# Reading a Binding Site: An Antibody Fv Against Ribonucleoside-Diphosphate Reductase

The target is ribonucleoside-diphosphate reductase from Rhodospirillales, possibly one domain of it. The binder is an antibody Fv, a VH paired with a VL. All structures and binding outcomes here come from computation; none is a laboratory measurement.

Target sequence: MERQRLPNRRLCLTETLEWCEHTWLMNVGFDVDGRVREVFIDGNKVGSLFEGLLDDACVLVSHLLQIGRTPADLVRRLGGSEAEPASPIGLVARQLARLEADAGVIVREVYALAGQRGAAE
Starting binder, VH and VL: VH: EVQLVESGGGVVQPGRSLRLSCAASGFTISGYFMHWVRQAPGKGPEWVAVIYGDSGNKHSADSVKGRFTISRDNSFNTLYLQMNSLGPEDTAVYYCARLVLGGLRFEGEPEEDFWGQGTLVTVSS VL: QSVLTQPPSVSGAPGQRVTISCTGSSSNIGYYGLVHWYQQLPGRAPKLLIFDNNNRPSGVPDRFSGSKSGTSASLAITGLQTEDEAYYYCQSSLRIFKGYVFGGGTKVTVL

Residues are numbered sequentially along each chain. The target's site combines strands, including Leu11 to Thr16 and Thr23 to Leu25, with helices that carry residues such as Arg98, Asp102, Ile106, Glu109, Leu113 and Arg117. It therefore offers greasy patches, exposed strand backbone and charges of both signs.

In the starting model, VH Phe106 packs on target Leu11, Val110, Tyr111 and Ala114, while VH Leu104 packs on Leu11 and Leu13. VH Gly103, Arg105 and Glu107 form backbone hydrogen bonds with target Thr14, Cys12 and Arg10. On the VL side, Leu34 packs on Thr14, Phe97 packs on Ile106, and Arg95 forms a salt bridge with Asp102. This design is the first running best.

## 1. VH G108I and E109S, VL Y32A

Problem: If the binder carries VH G108I and E109S in CDR-H3, together with VL Y32A in CDR-L1, does its binding to the target get stronger?

Solution: No, it is predicted to weaken greatly, and the running best stays as it is. VH Glu109 forms a salt bridge with target Arg9; VH Gly108 has no steady contact, and VL Tyr32 only brushes Leu13 to Thr16. The mutant has no reliable modelled pose, so its new contacts cannot be read. Losing the negative charge opposite Arg9 probably hurts, but the three substitutions are not separated.

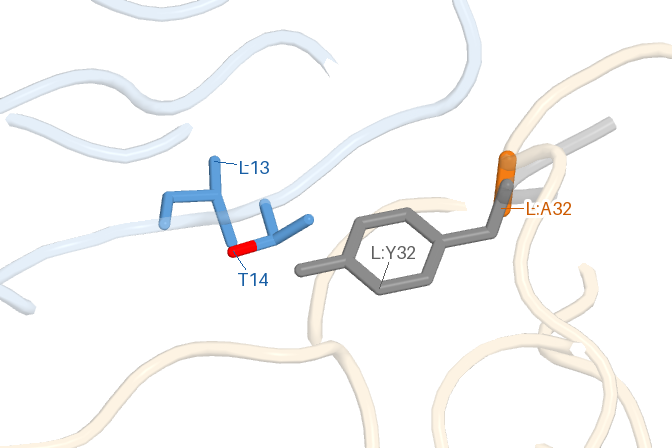
VL Y32A, with the old side chain in gray, the new one in orange and target residues Leu13 and Thr14 in blue. The close-ups each come from a single predicted structure, whose polar contacts are dashed; the description keeps to bonds found in a majority of the models.

## 2. VH S30F, D54N and E109D

Problem: Someone is deciding whether to order the mutant with VH S30F in CDR-H1, D54N in CDR-H2 and E109D in CDR-H3. Does it bind better or worse than the running best?

Solution: Neither; predicted binding is about the same, and the substitutions are not carried forward. VH Phe30 packs on target Leu113, which Ser30 merely grazes. VH Asp54 gives up its hydrogen bond to Gln116; Asn54 instead makes a backbone hydrogen bond to target Glu109 and packs on Leu113. VH Asp109 keeps the salt bridge with Arg9, presumably because the negative charge is preserved.

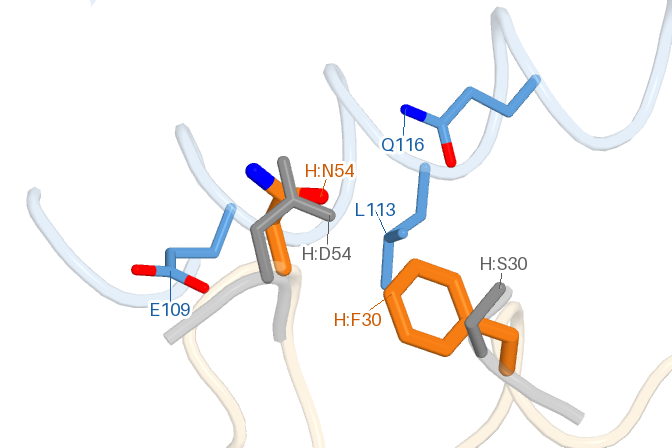
VH D54N and S30F, with target residues Glu109, Leu113 and Gln116.

## 3. VL G30E

Problem: VL G30E puts an acidic side chain in CDR-L1. Good idea or bad idea for binding?

Solution: Good idea; predicted affinity rises, and the mutant becomes the running best. The direct contacts do not explain why, since neither Gly30 nor Glu30 touches the target steadily. Changes appear elsewhere: VH Glu109 gains a salt bridge with target Arg117, VL Tyr32 packs on Arg98, and VL Gly70 makes a backbone hydrogen bond to Glu18, while VL Lys68 loses its salt bridge with that same Glu18. A negative charge may suit the arginines in this site, but that is only an inference.

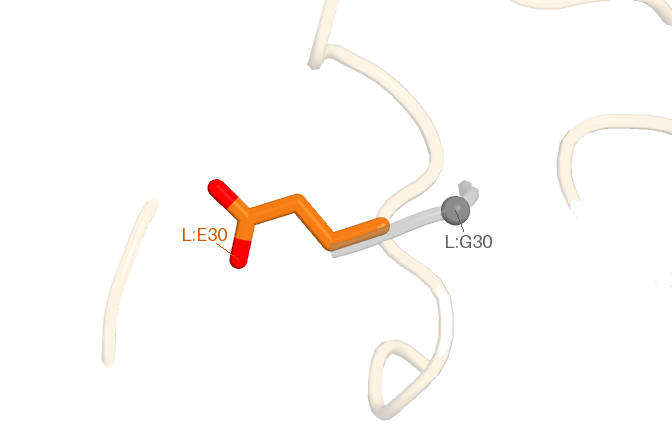
VL G30E, with no target residue close enough to be drawn.

## 4. VL N28D, Y32G and I96L

Problem: If the binder carries VL N28D and Y32G in CDR-L1 and I96L in CDR-L3, does its binding get stronger?

Solution: Yes, it is predicted to get stronger, and all three substitutions join G30E in the running best. VL Tyr32 packs on target Glu15 and Arg98; Gly32 gives that up but keeps the backbone hydrogen bond with Thr16. VL Ile96 has only light contacts, whereas Leu96 packs on Asp102 and Ala103. VL Asp28, like Asn28, has no steady contact. The better packing at 96 may help, but the gain belongs to the trio.

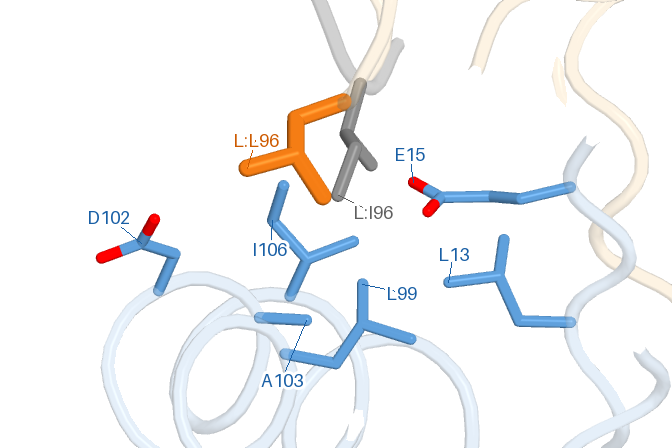
VL I96L, with target residues Leu13, Glu15, Leu99, Asp102, Ala103 and Ile106.

## 5. VL Y31N

Problem: Someone is deciding whether to order VL Y31N, a CDR-L1 mutant. Does it bind better or worse than the running best?

Solution: Neither; it is predicted to bind about equally well, and Tyr31 stays. The tyrosine packs on target Glu18, while the smaller asparagine only skims Thr16 and Glu18. That aromatic contact appears to contribute little.

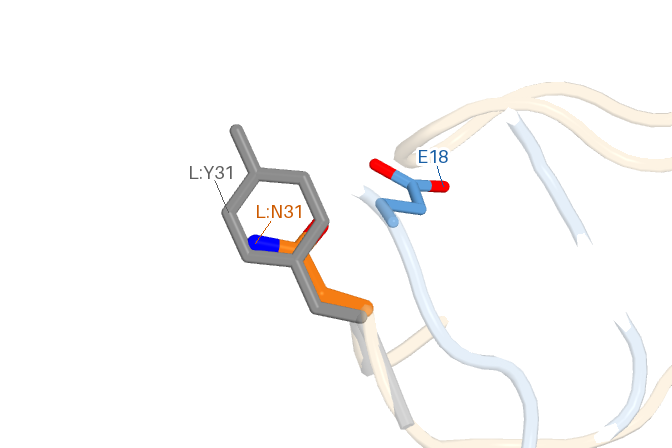
VL Y31N, with target residue Glu18.

## 6. VH G103R, VL N54A and L96G

Problem: VH G103R in CDR-H3, VL N54A in CDR-L2 and VL L96G in CDR-L3, all together: good idea or bad idea?

Solution: Bad idea; predicted binding drops severely, and the running best is unchanged. VH Arg103 keeps the backbone hydrogen bond with target Thr14 and adds a salt bridge with Glu15, but it also places positive charge near Arg98. VL Asn54 has only a faint contact with Leu25, which Ala54 loses. VL Gly96 has no side chain to replace Leu96's packing on Asp102 and Ala103. That loss is a plausible contributor, though the set does not isolate it.

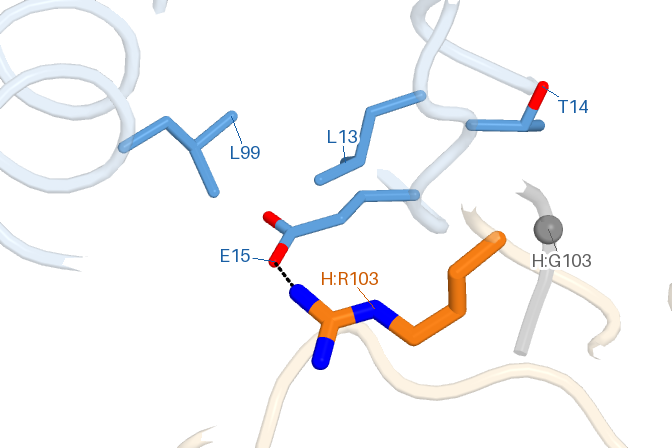
VH G103R, with target residues Leu13, Thr14, Glu15 and Leu99.

## 7. VH P110D, VL L34G and R95S

Problem: If the binder carries VH P110D in CDR-H3, VL L34G in CDR-L1 and VL R95S in CDR-L3, does its binding get stronger?

Solution: No, it is expected to weaken drastically, so nothing is carried forward. In the running best, VL Leu34 packs on target Thr14 and Glu15. VL Arg95 packs on Glu15, forms a salt bridge with it and hydrogen-bonds to Gln95, despite lying near the like-charged Arg98. VH Pro110 has no steady contact. The mutant's pose is too uncertain to interpret. Glycine removes leucine's apolar surface and serine removes arginine's charge; either could matter, and the blame cannot be divided.

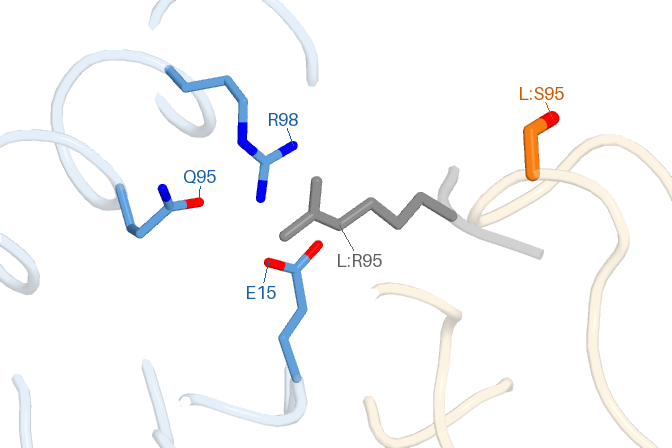
VL R95S, laid onto the earlier design's pose, with target residues Glu15, Gln95 and Arg98.

## 8. VH I29F and D54N, VL L34Y

Problem: Someone is deciding whether to order the mutant with VH I29F in CDR-H1, VH D54N in CDR-H2 and VL L34Y in CDR-L1. Does it bind better or worse than the running best?

Solution: Worse; the computed drop is large, and the running best stands. VL Leu34 packs on target Thr14 and Glu15, but Tyr34 makes only slight contact with Leu13 and Thr14. VH Asn54 keeps the hydrogen bond to Gln116 and adds a backbone one to target Glu109, while VH position 29 touches nothing steadily before or after. Backbone hydrogen bonds from VH Gly103 to Thr14 and VH Glu107 to Arg10 also disappear. The bulkier, more polar tyrosine may fit poorly where leucine sits, though three substitutions change together.

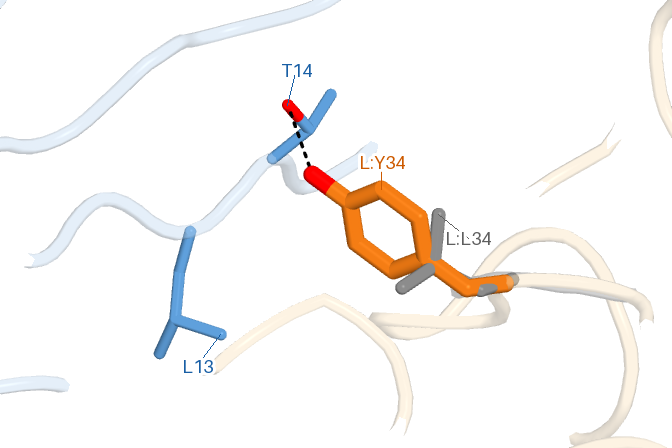
VL L34Y, with the old binder laid onto the new pose and target residues Leu13 and Thr14.

## 9. VL L34P

Problem: VL L34P changes the same CDR-L1 position by itself. Good idea or bad idea?

Solution: Bad idea; predicted binding falls steeply, and Leu34 remains. Here the substitution is isolated. Pro34 still packs on target Thr14 but loses Glu15. VH Ser30 also loses its hydrogen bond to Gln116, and VL Tyr31 its packing on Glu18. Proline's smaller side chain probably fills the spot less well, yet these modest contact losses do not fully account for so large a fall.

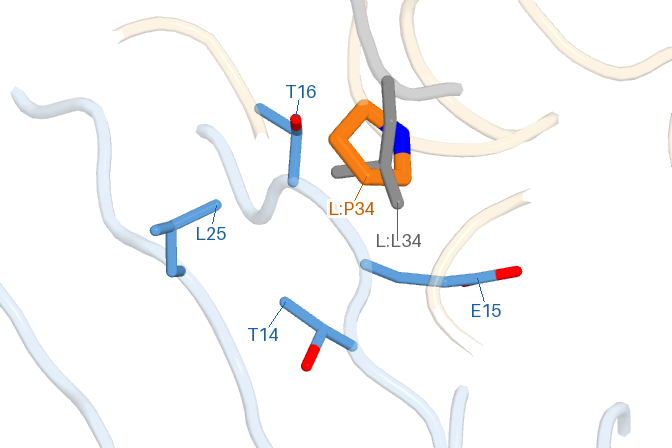
VL L34P, with target residues Thr14, Glu15, Thr16 and Leu25.

## 10. VH G31W and VL N54W

Problem: If the binder carries VH G31W in CDR-H1 and VL N54W in CDR-L2, does its binding get stronger?

Solution: Yes, a stronger interaction is predicted, and both tryptophans enter the running best. VH Gly31 offers a backbone hydrogen bond to target Arg117; Trp31 instead packs on Leu113 and Arg117 and hydrogen-bonds to the backbone of Leu113. VL Asn54 scarcely reaches Leu25, whereas Trp54 packs on Thr23, Trp24, Leu25, Gly43 and Asn44. The backbone hydrogen bond between VH Gly103 and Thr14 is lost. Large aromatic surfaces likely outweigh that loss, but the pair shares the credit.

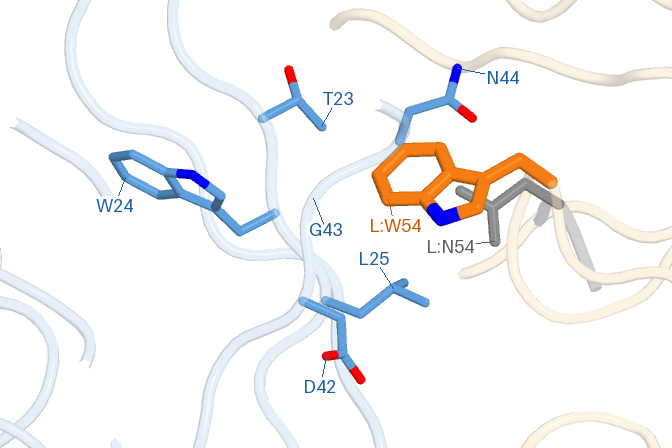
VL N54W, with target residues Thr23, Trp24, Leu25, Asp42, Gly43 and Asn44.

## 11. VH F106W

Problem: Someone is deciding whether to order VH F106W, a CDR-H3 mutant. Does it bind better or worse than the running best?

Solution: Neither; the prediction is about level, and Phe106 stays. Both side chains pack on target Arg9, Leu11, Tyr111 and Ala114, so one large aromatic seems to stand in for the other. VH Ser55 loses its hydrogen bonds to target Glu109, without a clear predicted cost.

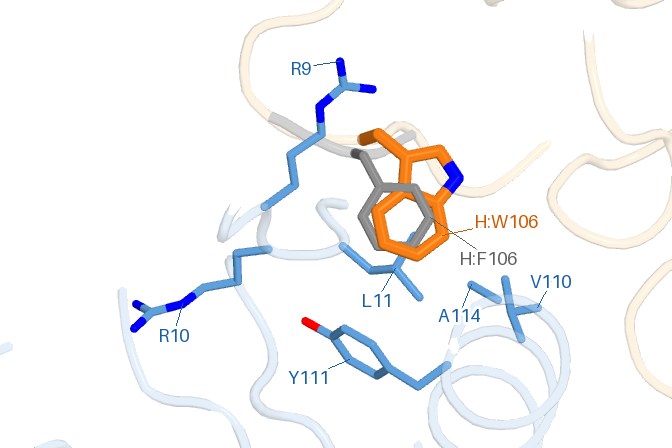
VH F106W, with target residues Arg9, Arg10, Leu11, Val110, Tyr111 and Ala114.

## 12. VH Y32L and Y52P, VL G32Q

Problem: VH Y32L in CDR-H1, VH Y52P in CDR-H2 and VL G32Q in CDR-L1: good idea or bad idea?

Solution: Neither, really; predicted binding holds steady, and none is adopted. VH Tyr32 only brushes target Arg117, and Leu32 loses even that. VH Pro52 gives up Tyr52's packing on Ile106, though VH Phe33 now packs there. VL Gln32 keeps the backbone hydrogen bond with Thr16, which does not rely on the side chain. Individual effects could still cancel within the group.

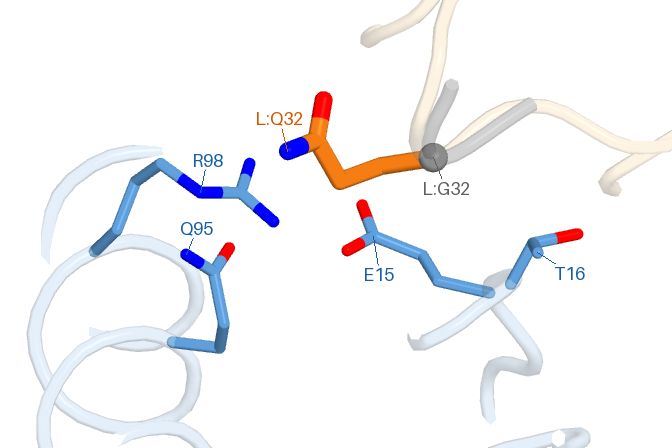
VL G32Q, with target residues Glu15, Thr16, Gln95 and Arg98.

## 13. VL N55L

Problem: If the binder carries VL N55L in CDR-L2, does its binding get stronger?

Solution: No, it is predicted to stay about the same, and Asn55 is kept. Leu55 packs on target Leu25, which Asn55 only grazes, but VH Asp54 loses its packing on target Glu109. Trp54 already covers Leu25, so extra apolar surface there may add little.

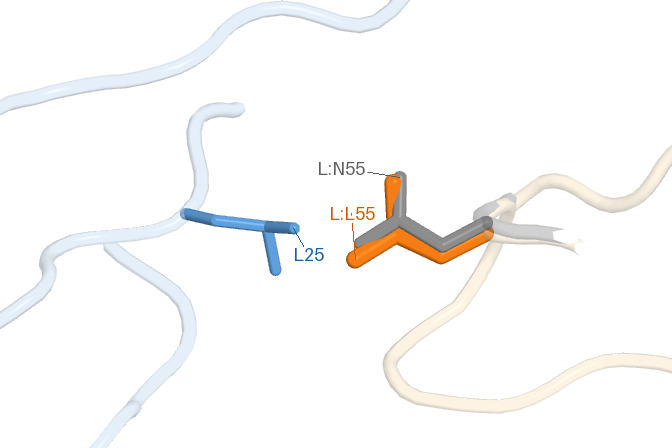
VL N55L, with target residue Leu25.

## 14. VL L96Y

Problem: Someone is deciding whether to order VL L96Y, a CDR-L3 mutant. Does it bind better or worse than the running best?

Solution: Neither; modelled binding is about equal, and Leu96 stays. Tyr96 packs on target Leu99, Asp102 and Ala103 and hydrogen-bonds to Arg98 and Asp102, where Leu96 packs on Asp102 alone. Meanwhile, VH Leu104 loses its packing on Ile106 and Val107. The local gains may be offset by that lost apolar contact.

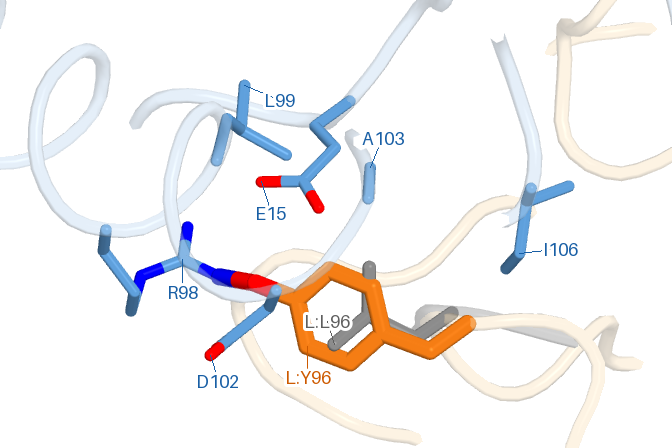
VL L96Y, with target residues Glu15, Arg98, Leu99, Asp102, Ala103 and Ile106.

## 15. VH E107K

Problem: VH E107K reverses a charge in CDR-H3. Good idea or bad idea?

Solution: Neither; binding is predicted to hold steady, and Glu107 remains. Both residues keep the backbone hydrogen bond with target Arg10. Lys107 also packs on Cys12 and forms a salt bridge with Glu38, yet no overall gain is predicted. In the running best, Glu107 makes no salt bridge with Arg10, which may be why reversing its charge costs little.

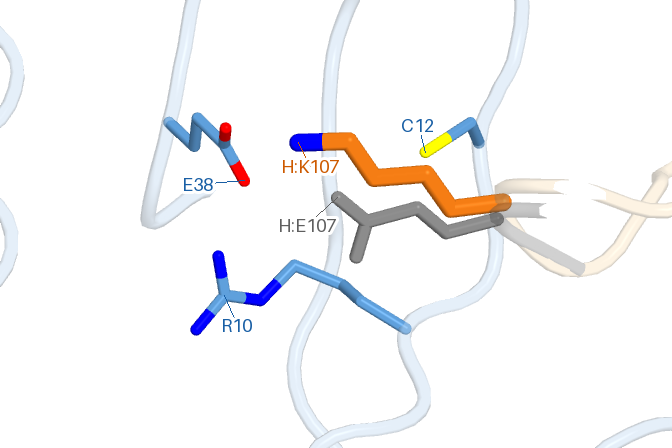
VH E107K, with target residues Arg10, Cys12 and Glu38.

## The final design

The overall best is the mutant from section 10, carrying VH G31W and VL N28D, G30E, Y32G, N54W and I96L. It is predicted to bind far better than the starting design.

Final binder, VH and VL: VH: EVQLVESGGGVVQPGRSLRLSCAASGFTISWYFMHWVRQAPGKGPEWVAVIYGDSGNKHSADSVKGRFTISRDNSFNTLYLQMNSLGPEDTAVYYCARLVLGGLRFEGEPEEDFWGQGTLVTVSS VL: QSVLTQPPSVSGAPGQRVTISCTGSSSDIEYGGLVHWYQQLPGRAPKLLIFDNWNRPSGVPDRFSGSKSGTSASLAITGLQTEDEAYYYCQSSLRLFKGYVFGGGTKVTVL

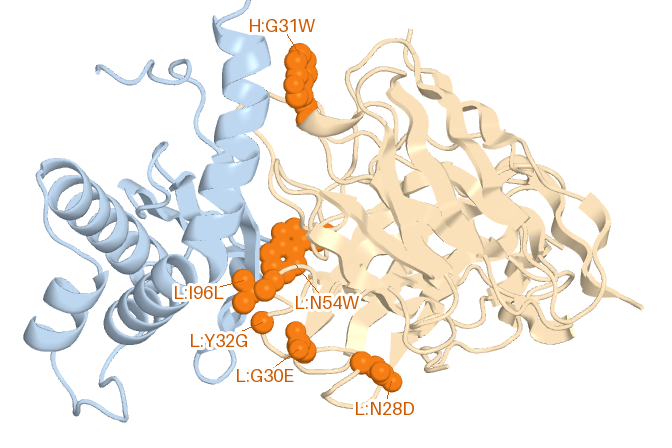
The whole final complex, with the target in pale blue, the binder in pale orange and the side chains that differ from the start as orange spheres.

## What this target wants from a binder

The predictions favor a leucine at VL 34, against target Thr14 and Glu15. Proline alone costs a great deal there, and glycine and tyrosine both appear in much weaker combinations. At VL 96, leucine and tyrosine both serve beside Asp102; glycine is best avoided, although its poor result comes in a group.

Large aromatics suit two further places. VH 106 accepts phenylalanine or tryptophan against Leu11, Tyr111 and Ala114. Tryptophans at VH 31 and VL 54 cover Leu113 and the Thr23 to Leu25 strand, though their benefit is known only as a pair.

Charge deserves care. An acidic residue at VH 109 faces Arg9 and Arg117, and aspartate keeps the Arg9 contact; the serine mutant fares badly, but with other changes. VL Arg95 is probably worth keeping near Glu15, although its removal is never tested alone. Glutamate at VL 30 helps by itself, for reasons the contacts leave open. New positive charge near Arg98 is a risk rather than a proven fault.

Backbone hydrogen bonds to the target's edge, from VH 105, VH 107 and VL 32, leave some freedom in the side chain: VH 107 tolerates lysine, and VL 32 works as glycine or, within a group, glutamine. VL 31 and VL 55 also tolerate change, so the predictions offer little reason to spend effort there.